The target was a DUF1579 family protein from an unclassified Piscinibacter.

Target sequence: MANASAPHPGPAHRRLDVFVGGWQMTGRQFETSFGPAAPVQARERYDWLPGGFFLVHRFDGKLGEQDMACIEVIGPDGAGGYFQHAFYNDGLAMHWRAQERDGRWTIEGDWPAQPQPVRVRCTVRFAAGNRSRHAVWERSSDGRDWQTFWDVTATRQDPRE

Starting binder sequence: MSEKLDPDNVTEEQRKQILEEALAKLSPEDLEGIKNLPPELQEKLEQFKKDFLAAKTVEEMGEVLEKHTPLFLENEALMKFNSKIFDVIDEKMQ

Predicted complex (target, then binder):
Amino acid sequence: MANASAPHPGPAHRRLDVFVGGWQMTGRQFETSFGPAAPVQARERYDWLPGGFFLVHRFDGKLGEQDMACIEVIGPDGAGGYFQHAFYNDGLAMHWRAQERDGRWTIEGDWPAQPQPVRVRCTVRFAAGNRSRHAVWERSSDGRDWQTFWDVTATRQDPRE
Amino acid sequence: MSEKLDPDNVTEEQRKQILEEALAKLSPEDLEGIKNLPPELQEKLEQFKKDFLAAKTVEEMGEVLEKHTPLFLENEALMKFNSKIFDVIDEKMQ
Repeated sequence: MANASAPHPGPAHRRLDVFVGGWQMTGRQFETSFGPAAPVQARERYDWLPGGFFLVHRFDGKLGEQDMACIEVIGPDGAGGYFQHAFYNDGLAMHWRAQERDGRWTIEGDWPAQPQPVRVRCTVRFAAGNRSRHAVWERSSDGRDWQTFWDVTATRQDPRE
Repeated sequence: MSEKLDPDNVTEEQRKQILEEALAKLSPEDLEGIKNLPPELQEKLEQFKKDFLAAKTVEEMGEVLEKHTPLFLENEALMKFNSKIFDVIDEKMQ
């Protein structure tokens, strides 16, 4: 068996449906050792890979004047959360872990840095209605003191009827 | 108990129980929020309940939940109710 679940996607997969569709992201990068303050703009799209087991997320846009792009695959991790494996246009590959509680999503991972990785987390909240979500990305060297480096809002590009 | 869902055969009583258990997991404030929804959202919620009770498989329940995602994102109480519905289904699939 390639998977512990039934031959159809289960409830854990369907929990991700809140992301499905196209979005326009806007916001800010704050100055940290990750980089200077800059505006963030991107188009995003989340689509199910045929079969419904993996959600594919793509975004492309600008961080200041620099192009940024990502392709990311998301699915249940078998332990009540979600893996996210992301590939960025600068050659970085990241493994994120995500969880959902009461409509709020938390995403975590370790960003490569010297002399050791920096912890990163994101908290995502959906606004009332099916029109926007807010994501705050934070970094920490010690897991205790957290510093915001991205604050972004994504608004649906294709309003639902 | 043997309350584990059969993915291919979910009874109407089991579907009713899922909704009841999800509501029981909400705070009184969130329950009040659902009770006081605007009439348009109340109609959409009633349609969701009808669709959910008509679903006969776990796959069909997931399709109903996906179809009604826009409703569940209309306000915080509905978002929490949606989360609790998924939590109850997950518990019963284990």

All structures and binding changes described here were predicted by computation, not observed.

## Design 1: M79->F

The predicted effect of M79->F on affinity was severely detrimental. In helix 5 of the starting binder, M79 had only grazed target residues F126, A127 and A128. With phenylalanine, no reliable binding pose emerged, suggesting that a rigid ring fitted poorly where a flexible chain had been tolerated.

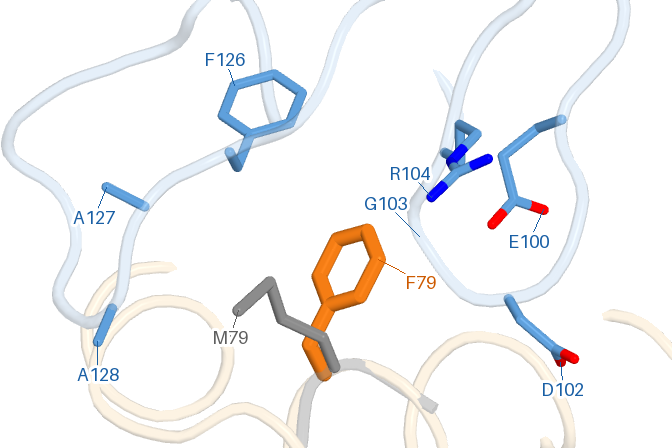
M79->F overlaid on the earlier pose near target F126, A127 and A128, with the old side chain gray, the new one orange and target residues blue. Throughout, dashed lines are the polar contacts of just the one model drawn; the text counts only contacts that most of the models share.

## Design 2: G62->F + M79->V

With G62->F + M79->V, the binder was predicted to hold the target more firmly. In helix 4, G62 had scarcely reached target R14. F62 packed against target G10, P11 and R14, and its backbone hydrogen-bonded to R14. The ring plausibly filled space that glycine left empty, while V79 settled against target G103 and F126. This comparison could not divide the credit, and the pair became the running best.

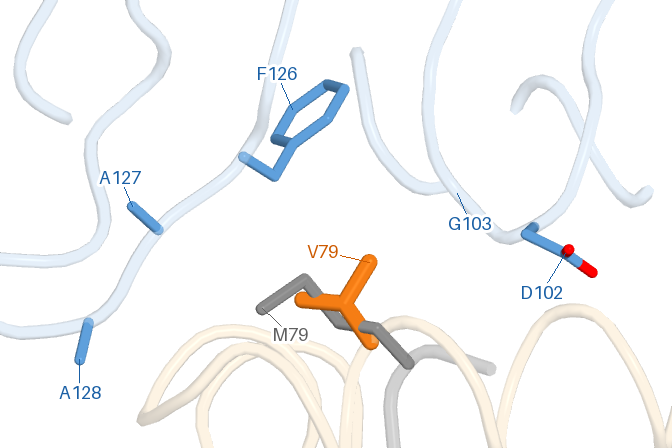
M79->V beside target G103, F126, A127 and A128.

## Design 3: D87->Y

Our model estimated that D87->Y greatly diminished binding. In helix 5, D87 had formed a salt bridge with target R15, despite lying near the target's acidic E100 and D102. The tyrosine variant had no dependable pose. Losing the charge pair, adding bulk, or both probably outweighed any relief from repulsion.

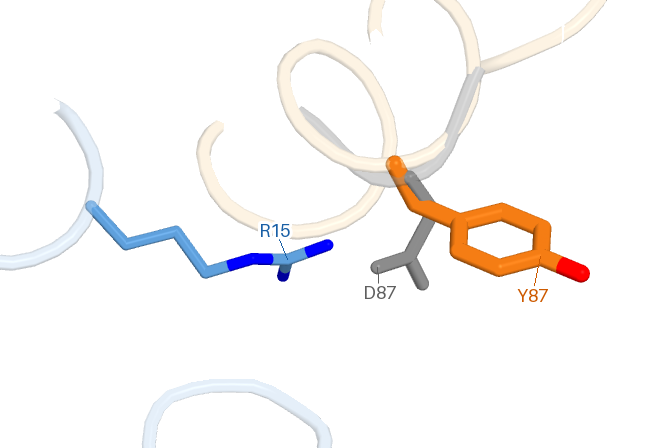
D87->Y overlaid on the earlier pose beside target R15.

## Design 4: T69->L

In terms of predicted binding, T69->L was an improvement over the running best. From helix 4, threonine had touched target V18, whereas leucine reached both V18 and D17. Nearby, binder L73 regained a backbone hydrogen bond to target G129. A longer, nonpolar side chain apparently covered V18 better, and the mutation was kept.

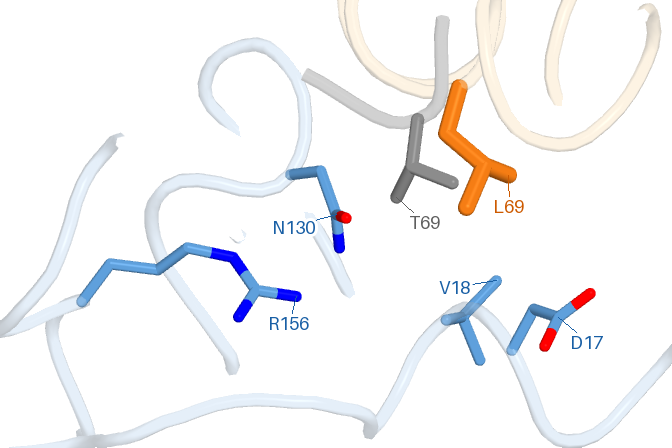
T69->L near target D17, V18 and N130.

## Design 5: L73->E + E74->D + F86->R

The computed effect of L73->E + E74->D + F86->R on affinity was strongly detrimental. Binder L73 had rested against target V18, F126, G129 and N130, binder E74 against G129, and binder F86 against P11, R14 and R15. No credible pose remained. Two hydrophobic contacts had been replaced by charges, one facing two arginines of like charge, although no single mutation could be blamed.

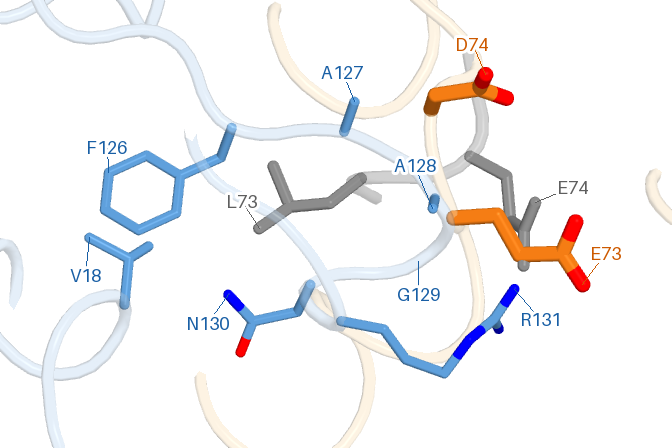
L73->E + E74->D overlaid on the earlier pose near target V18, F126, G129 and N130.

## Design 6: S83->D + I89->L + D90->Y

With S83->D + I89->L + D90->Y, the binder was expected to hold the target far less firmly. In helix 5, S83 had hydrogen-bonded to target E100 and the backbone of D102, while I89 and D90 lay against target P11. The variant could not be placed with confidence. Aspartate between two acidic residues may have been repelled, and tyrosine may have crowded P11.

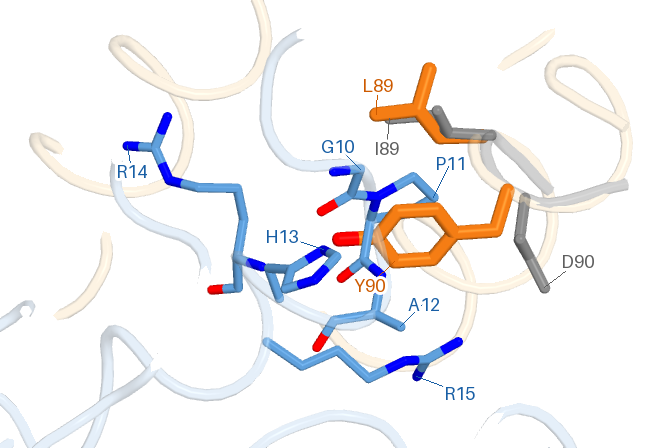
I89->L + D90->Y overlaid on the earlier pose near target P11, R14 and R15.

## Design 7: L73->V + K80->R

Our model estimated that L73->V + K80->R sharply diminished binding. Relative to leucine, binder V73 gained target A127 but lost V18 and the backbone hydrogen bond to G129. In helix 5, R80 leaned on target D102 much as lysine had. These modest shifts did not readily explain so large a loss or show which mutation caused it.

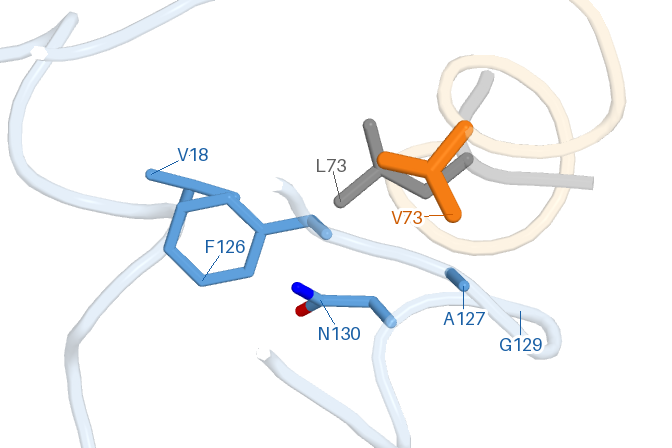
L73->V near target V18, F126, A127 and G129.

## Design 8: G33->A

In terms of predicted binding, G33->A was neither a clear gain nor a clear loss relative to the running best. Position 33 lay in binder helix 2, where neither residue made a lasting contact with the target. The mutation was not retained.

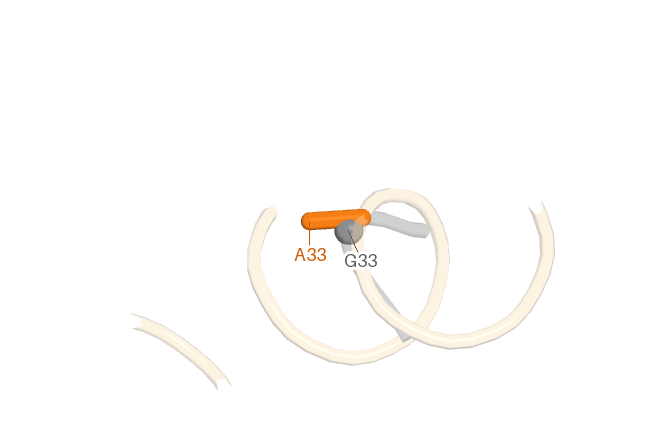
G33->A, with no target residue close enough to be drawn.

## Design 9: D90->W

The modelled effect of D90->W on affinity was highly detrimental. Binder D90 had packed against target P11, and tryptophan left the pose uncertain. Together with the tyrosine in design 6, this suggested that position 90 accommodated large aromatic rings poorly.

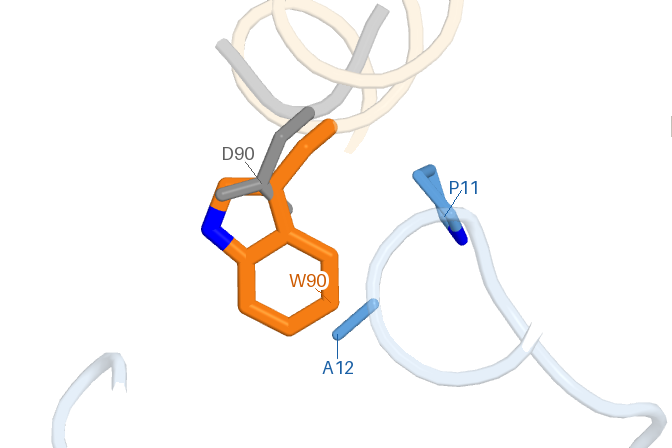
D90->W beside target P11 and A12.

## Design 10: F62->G

With F62->G, the binder was predicted to hold the target less firmly. Packing against target G10, P11 and R14 dwindled to a glancing contact with R14, and a restored salt bridge between binder D90 and target R15 did not compensate. This reversal isolated one mutation from design 2 and showed that F62 contributed in its own right, so it stayed.

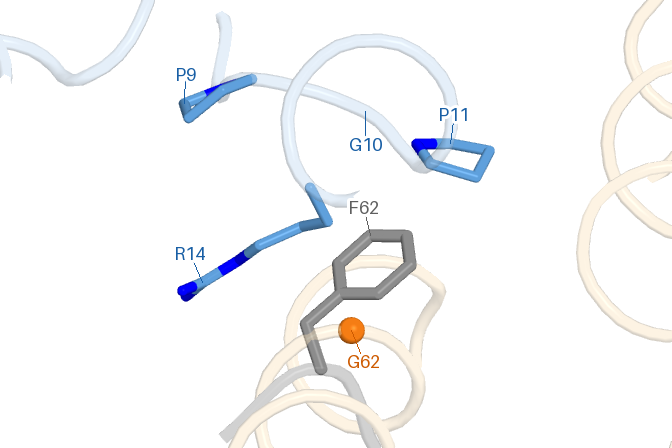
F62->G near target G10, P11 and R14.

## Design 11: L65->M + P70->E + V79->Q

Our model estimated that L65->M + P70->E + V79->Q boosted binding. In helix 4, neither residue at position 65 made steady contact with the target, but E70 packed against target G129, which proline had only brushed. Binder Q79 exchanged valine's contact with target G103 for a hydrogen bond to the backbone of F126. That bond may have helped, as may removing a proline from a helix. The contributions were not separated, and all three mutations were carried forward.

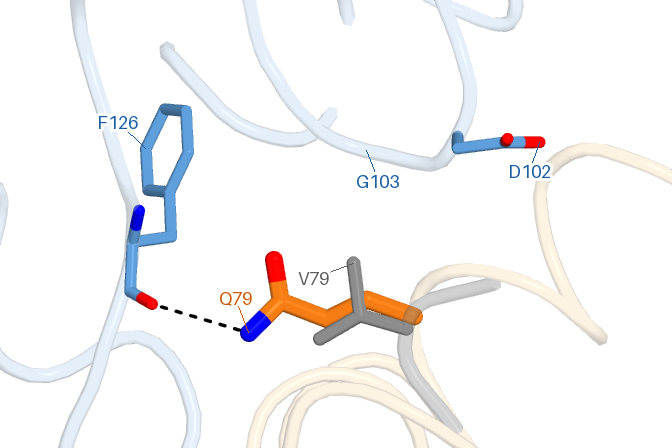
V79->Q near target D102, G103 and F126.

## Design 12: L69->Q + S83->T

In terms of predicted binding, L69->Q + S83->T was a large step backward from the running best. Binder Q69 kept target V18, lost D17 and hydrogen-bonded to N130. Binder T83 kept the bond to target E100, but its backbone partner shifted from D102 to G103. Polar glutamine may have suited V18 less well, or threonine's extra methyl group may have disturbed a close fit.

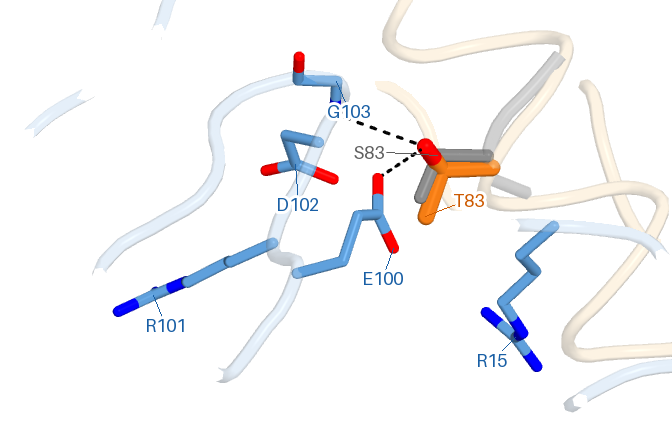
S83->T near target E100, D102 and G103.

## Design 13: F62->E + K80->D + S83->V

The expected effect of F62->E + K80->D + S83->V on affinity was severely detrimental, and no convincing pose was found. The binder lost the ring covering target G10, P11 and R14, placed an acid beside target D102, and gave up the hydroxyl that bonded to target E100. Any of these could have contributed.

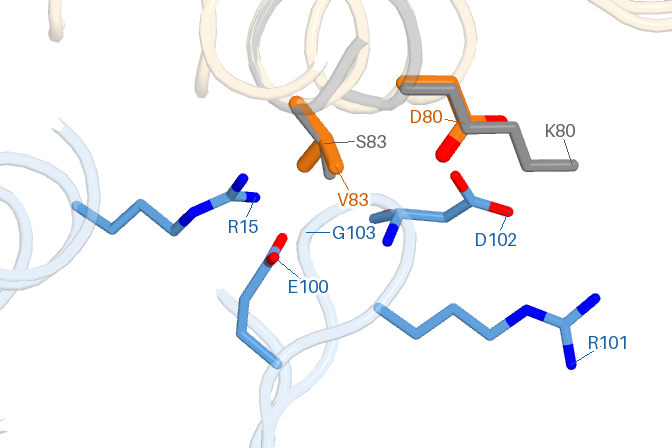
K80->D + S83->V overlaid on the earlier pose near target E100, D102 and G103.

## Design 14: E66->N + L69->Q

With E66->N + L69->Q, the binder was predicted to hold the target much less firmly, and its pose was unresolved. In helix 4, E66 had formed a salt bridge with target R14, which neutral asparagine could not reproduce. L69 had covered target D17 and V18. Both designs containing Q69 had now fared badly, casting suspicion on it, though it was never tested alone.

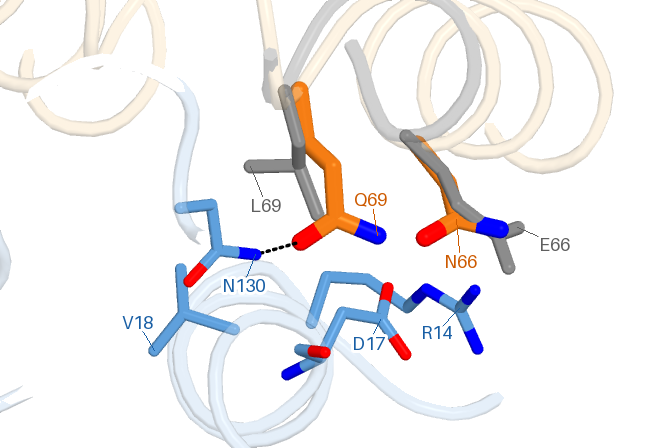
E66->N + L69->Q near target R14, D17, V18 and N130.

## Design 15: L73->V

Our model estimated that L73->V boosted binding, and it was kept. Binder V73 again exchanged target V18 for A127 while retaining F126, G129 and N130, but this time the backbone hydrogen bond to G129 survived. The compact side chain apparently suited this loop. The loss in design 7 might therefore have come from K80->R, or from the different residues then at binder positions 65, 70 and 79.

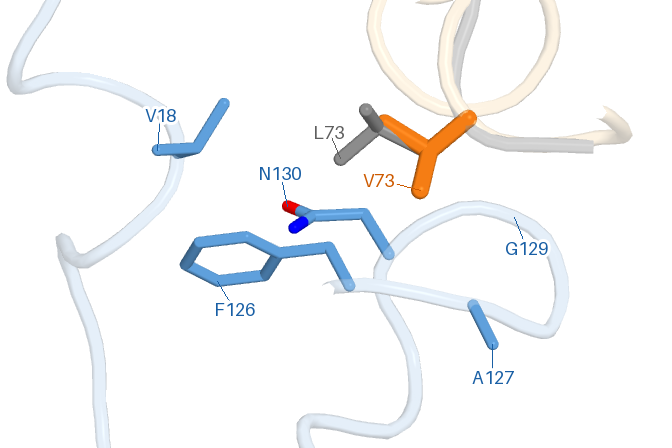
L73->V beside target F126, A127, G129 and N130.

## What the predictions favored

Design 15 was the best overall, with a confidently modelled interface and far better predicted binding than the start. It carried G62->F + L65->M + T69->L + P70->E + L73->V + M79->Q.

Final binder sequence: MSEKLDPDNVTEEQRKQILEEALAKLSPEDLEGIKNLPPELQEKLEQFKKDFLAAKTVEEMFEVMEKHLELFVENEALQKFNSKIFDVIDEKMQ

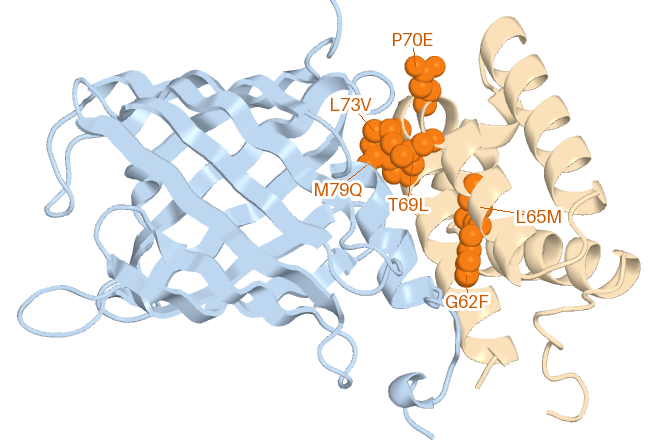
The final complex, with the target pale blue, the binder pale orange and side chains that differ from the start as orange spheres.

The predictions favored nonpolar packing from binder helices 4 and 5: aromatic F62 and F86 around target P11 and R14, leucine at 69 over target V18, and compact valine at 73 against target F126 and the following loop. Binder I89, D90 and M93 completed the cover of P11.

The favored polar contacts paired binder E66 with target R14, binder D87 with target R15, and binder K84 with target D102. Small, hydroxyl-bearing S83 bonded to target E100 and the D102 backbone, while flexible Q79 reached the backbone of target F126.

Single mutations argued against large aromatic residues at binder positions 79, 87 and 90, and against glycine at 62. Less certain evidence from combined mutations argued against charges at 62, 73 or 86, glutamine at 69, and replacing K80 or S83, particularly with acids facing the target's E100 and D102.